# Side-chain replacements in a minibinder against a bacterial DUF3598 domain-containing protein

Target sequence: MVLFWKISGSQALLTMQKNFSDVMPVLARHNGEWTGEYIYFSSQGEILDRHKSHLICRITDEEKYPYYQQNTYTWNDGRTEQFELYATYKQARIWFDTERIQGSCWEIDSKTLMLNWTRQDIPKSYFYEMIQINEASDTRSRVWHWFENDVLIKRVCISETKIIT

Starting binder sequence: SEGEKEALRKEVKELLKELIELAEEYLKLAKENGVEEDSYRVVAVKEAFEVFKEALKEDEFTEDDLKAFKQMRKLLIKFIKRFQ

All structures and effects reported here came from computational prediction rather than measurement, and real binding may differ.

## Around target Lys90, Phe20, Met16 and Glu63

The first design changed binder glutamate 36 to aspartate, which was predicted to be tolerated. Glu36, in a loop, had rested against target Lys90. The shorter aspartate kept that contact and formed a salt bridge with the lysine, but this brought no evident benefit. The starting sequence remained the working design.

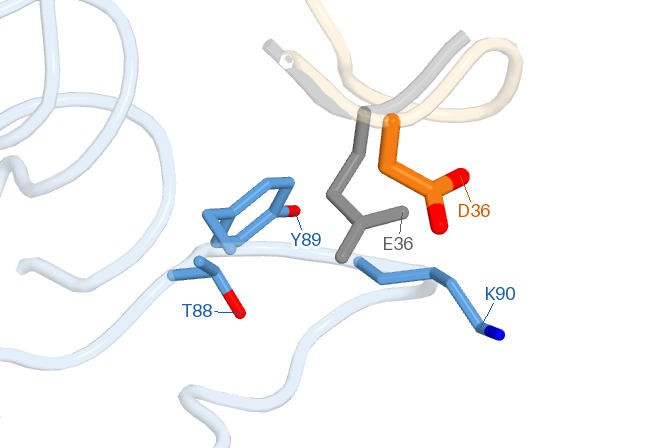
Binder glutamate 36 (old side chain, gray) to aspartate (new side chain, orange), with target Thr88, Tyr89 and Lys90 in blue. These views use one predicted model apiece and draw its polar contacts as dashes; the description keeps to bonds found in a majority of the models.

Changing tyrosine 40 to valine in the binder's second helix lowered predicted affinity. Tyr40 had packed against target Asn19, Phe20, Val23 and Tyr89 and hydrogen-bonded to the Phe20 backbone. Valine only grazed target Thr15, Val23 and Tyr89, and was probably too small to cover this largely hydrophobic patch. Binder Arg82 also lost its salt bridge to target Glu63. Tyrosine was retained.

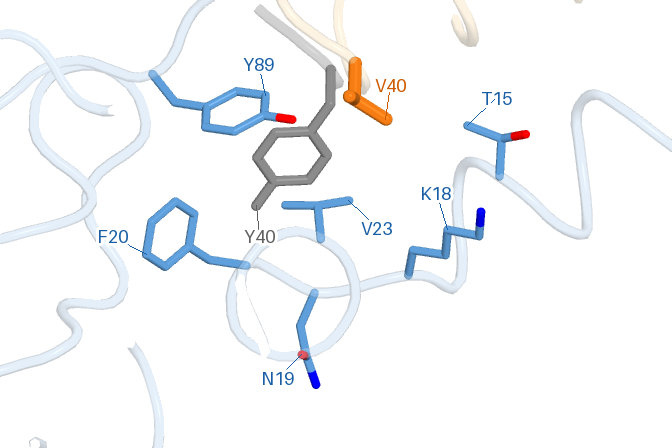
Binder tyrosine 40 to valine, with target Thr15, Lys18, Asn19, Phe20, Val23 and Tyr89.

A design with leucine 76 changed to lysine, in the binder's third helix, was predicted to bind far worse. Both side chains touched target Met16, but lysine brought a charge to an otherwise hydrophobic cluster, where shedding its water would probably be costly. Binder Tyr40 also lost its packing against target Asn19 and Phe20, and binder Ala44 left Met16. The replacement was discarded.

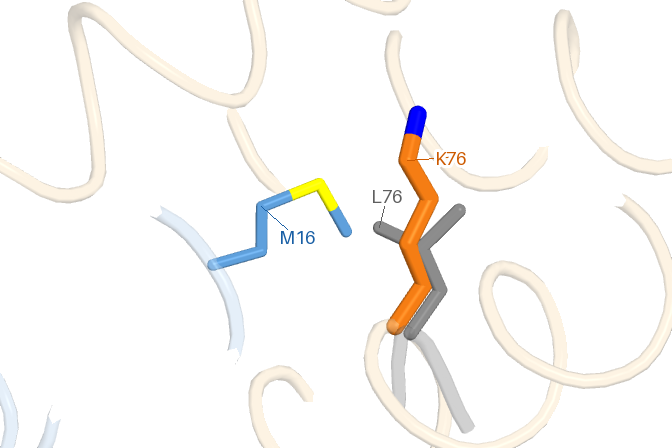
Binder leucine 76 to lysine, with target Met16.

The replacement of binder tyrosine 40 with tryptophan was predicted to boost binding. The indole kept the packing against target Asn19, Phe20, Val23 and Tyr89 and extended it to Pro66, while the backbone hydrogen bond moved from Phe20 to Lys18. A broader ring that could still donate a hydrogen bond apparently suited the patch. This became the working design.

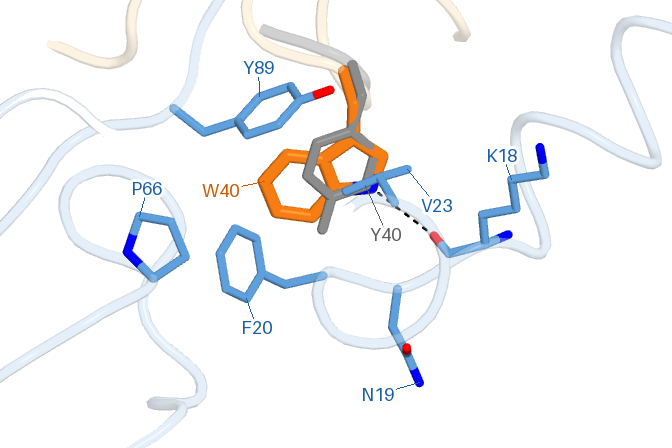
Binder tyrosine 40 to tryptophan, with target Lys18, Asn19, Phe20, Val23, Pro66 and Tyr89.

Near the end of the binder's third helix, changing phenylalanine 83 to tyrosine raised predicted affinity. Phe83 had only lain against target Glu63, whereas tyrosine also hydrogen-bonded to it. The added hydroxyl, a natural partner for a carboxylate, was the likely source of the gain. Tyr83 joined Trp40 in the working design.

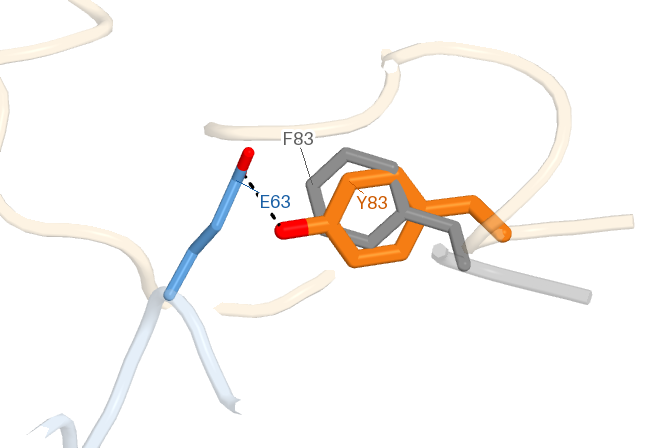
Binder phenylalanine 83 to tyrosine, with target Glu63.

On this background, binder glutamate 36 to aspartate again left predicted affinity about the same. Glu36 now touched target Thr88 and Lys90, while aspartate reached only Lys90, this time without a salt bridge. The exact reach of this acidic side chain seemed to matter little, and glutamate stayed.

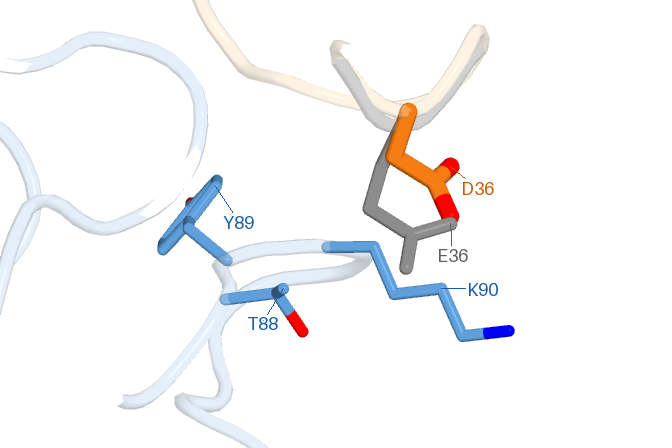
Binder glutamate 36 to aspartate, with target Thr88, Tyr89 and Lys90.

## Around target Trp5

Changing phenylalanine 69 to leucine in the binder's third helix was predicted to diminish binding. Phe69 had packed against target Trp5, but leucine touched Ile7 instead. Binder Val51 moved from target Ser8 and Gly9 to Leu13, and binder Trp40 lost contact with target Asn19. New contacts from binder Val45 and Ala48 to target Met16 did not compensate. The aromatic pairing may have kept the helices aligned, and Phe69 was retained.

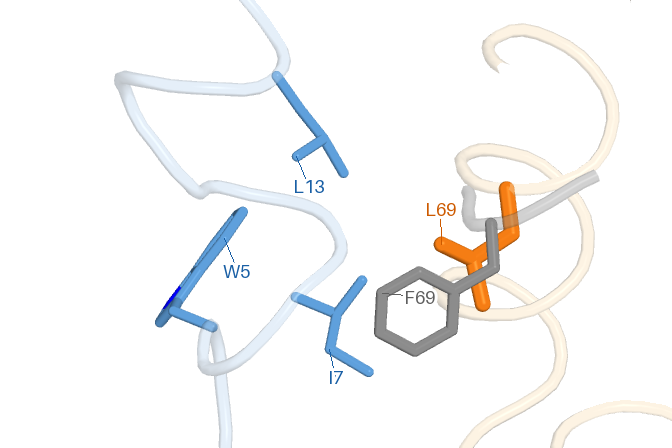
Binder phenylalanine 69 to leucine, with target Trp5, Ile7 and Leu13.

Predicted binding was essentially unchanged when glutamate 58 was changed to aspartate, in the loop after the binder's second helix. Packing against target Val2 and Trp5 gave way to a hydrogen bond with Trp5. The loss and gain may have offset each other, and the working design kept glutamate.

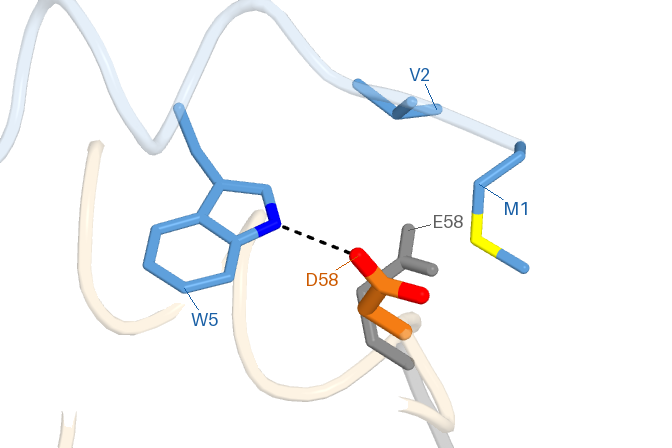
Binder glutamate 58 to aspartate, with target Met1, Val2 and Trp5.

In the same loop, binder phenylalanine 61 to leucine was predicted to be tolerated. Leucine still packed against target Trp5, although binder Asp65 lost contact with that residue and binder Met72 with target Gly9. An aliphatic side chain thus appeared sufficient here, but it offered no advantage and was not carried forward.

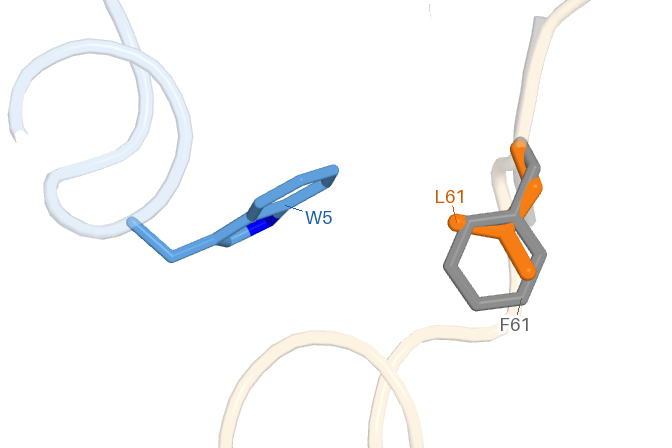
Binder phenylalanine 61 to leucine, with target Trp5.

## The target helix from Gly9 to Met16

A design with alanine 68 changed to leucine, in the binder's third helix, was predicted to bind better. Alanine had scarcely reached target Leu13. Leucine packed against both Leu13 and Gly9, while binder Met72 gave up its Gly9 contact. Because glycine has no side chain, it probably left room that the larger hydrophobic residue could fill. Leu68 entered the working design.

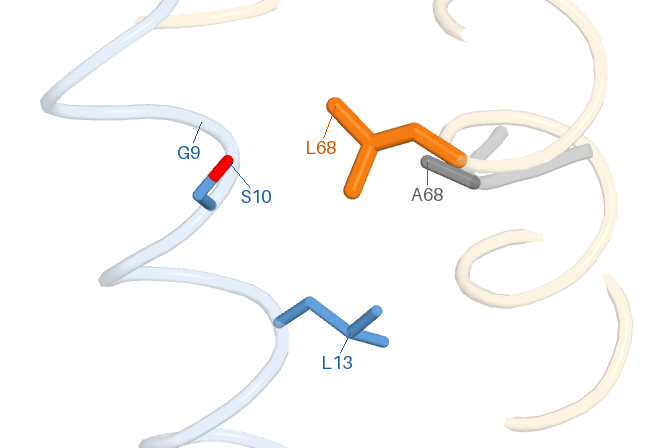
Binder alanine 68 to leucine, with target Gly9, Ser10 and Leu13.

Changing binder leucine 68 to isoleucine made little difference to predicted affinity. Isoleucine kept the contact with target Leu13, although both it and binder Val51 were out of touch with Gly9. Elsewhere, binder Ala48 gained packing against target Met16, and binder Asp65 against target Lys6. Hydrophobic bulk against Leu13 seemed to matter more than exact shape. Leucine was kept.

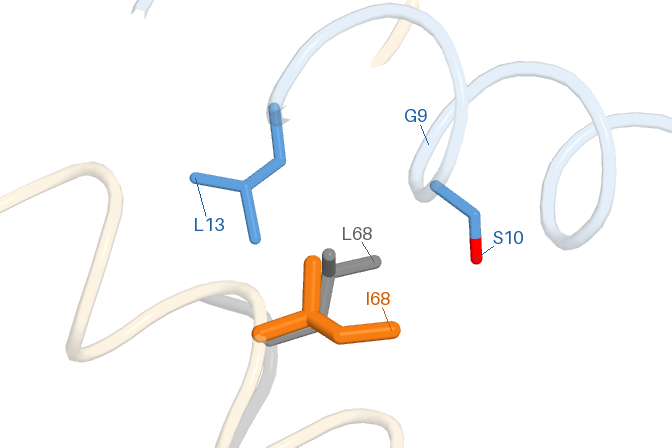
Binder leucine 68 to isoleucine, with target Gly9, Ser10 and Leu13.

The replacement of alanine 48 with valine in the binder's second helix was predicted to be strongly damaging. Ala48 had made only marginal contact with target Ala12 and Met16. Valine packed against both, but binder Met72 lost Met16 and gained target Gly9. The branched side chain may have crowded a tight space, and valine also favors helices less than alanine does. Ala48 stayed.

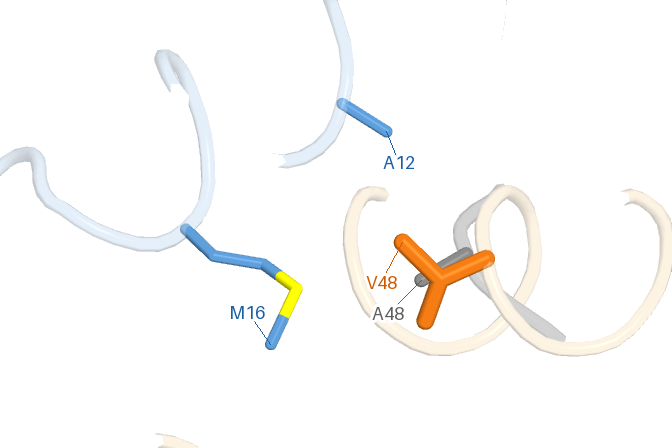
Binder alanine 48 to valine, with target Ala12 and Met16.

## The aromatic contacts at target Phe20 and Trp5

With binder tryptophan 40 changed to phenylalanine, predicted affinity was lower. The smaller ring still packed against target Asn19, Phe20, Val23 and Tyr89, but it missed Pro66 and could not hydrogen-bond to the Lys18 backbone. Binder Arg41 took up a bond to that backbone and lost its packing against target Glu63. Ring size and a hydrogen-bond donor may both have mattered, and Trp40 was retained.

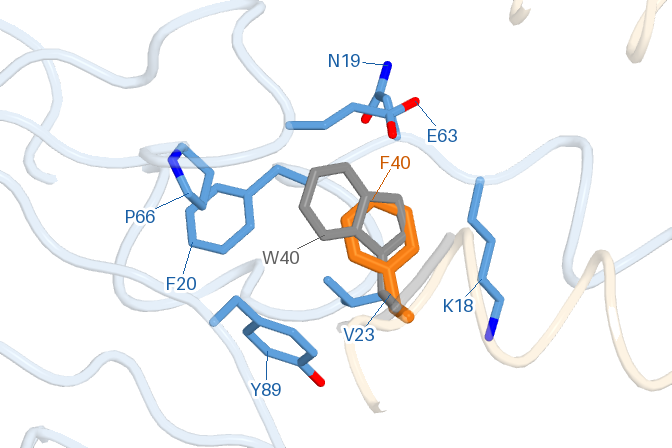
Binder tryptophan 40 to phenylalanine, with target Lys18, Asn19, Phe20, Val23, Glu63, Pro66 and Tyr89.

Binder phenylalanine 69 to arginine was predicted to diminish binding sharply. Unlike Phe69 on target Trp5, arginine found no stable partner, and the binder shifted on the target. Binder Tyr26 and Val35 lost their contacts with target Glu63, and a new salt bridge from binder Asp38 to target Lys64 did not make up for the changes. A flexible, charged side chain apparently could not stand in for the ring, and the design was set aside.

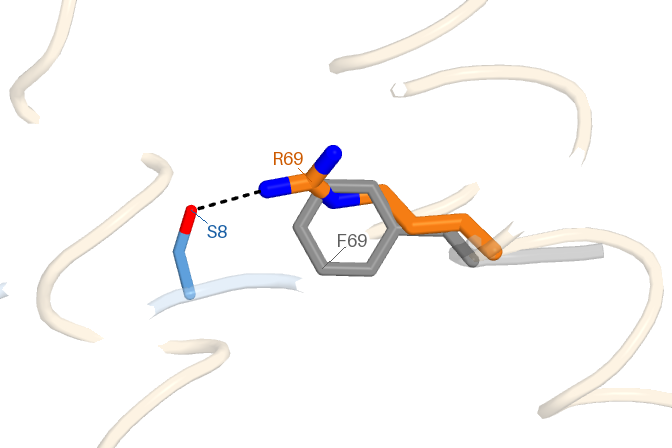
Binder phenylalanine 69 to arginine, with target Ser8 and the old binder laid onto the new pose.

Changing binder phenylalanine 69 to leucine, now with Leu68 beside it, was predicted to be strongly damaging. Leucine again touched target Ile7 instead of Trp5, and binder Val51 again moved toward target Leu13. Binder Trp40 lost its hydrogen bond to the target Lys18 backbone, and binder Glu36 left target Lys90. Hydrophobicity alone therefore seemed insufficient at this position, and Phe69 stayed.

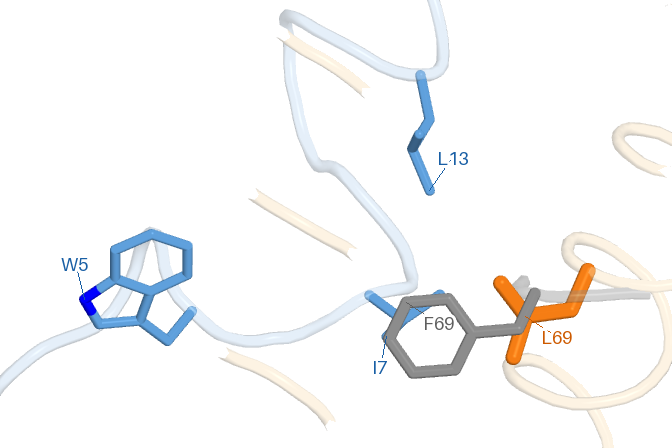
Binder phenylalanine 69 to leucine, with target Trp5, Ile7 and Leu13.

## The complete interface

The best design combined tyrosine 40 to tryptophan, alanine 68 to leucine and phenylalanine 83 to tyrosine. It was predicted to bind far better than the starting sequence, and its interface was modelled with confidence.

Final binder sequence: SEGEKEALRKEVKELLKELIELAEEYLKLAKENGVEEDSWRVVAVKEAFEVFKEALKEDEFTEDDLKLFKQMRKLLIKFIKRYQ

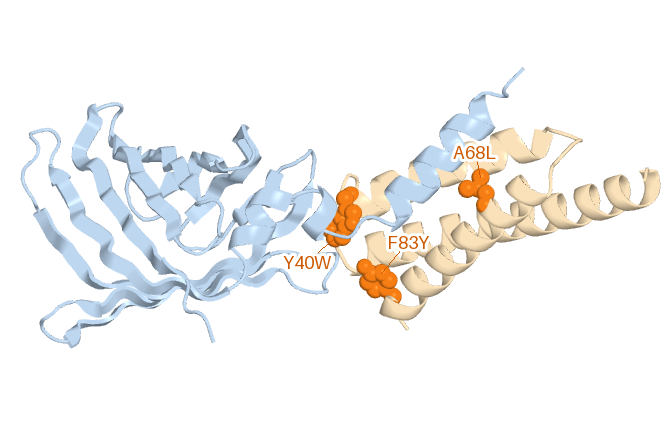
The whole final complex, with the target in pale blue, the binder in pale orange and the side chains that differ from the start as orange spheres.

The predictions favored a hydrophobic face along the target helix from Trp5 to Met16. Target Trp5 was best served by phenylalanine at binder position 69, Leu13 by leucine or isoleucine at 68, and Met16 by a nonpolar cluster of binder Met72, Leu75, Leu76 and Phe79, with a small alanine nearby at 48. Beyond the helix, they favored tryptophan at binder position 40, covering target Phe20, Val23, Pro66 and Tyr89 and bonding to the backbone. At target Glu63 they favored a hydrogen-bonding tyrosine at binder position 83, alongside binder Tyr26 and Arg41.

Binder loop positions 36, 58 and 61 accepted conservative replacements. The changes to avoid, according to the predictions, were a smaller side chain at 40, the added bulk of valine at 48, loss of the aromatic ring at 69, and a positive charge at 69 or 76.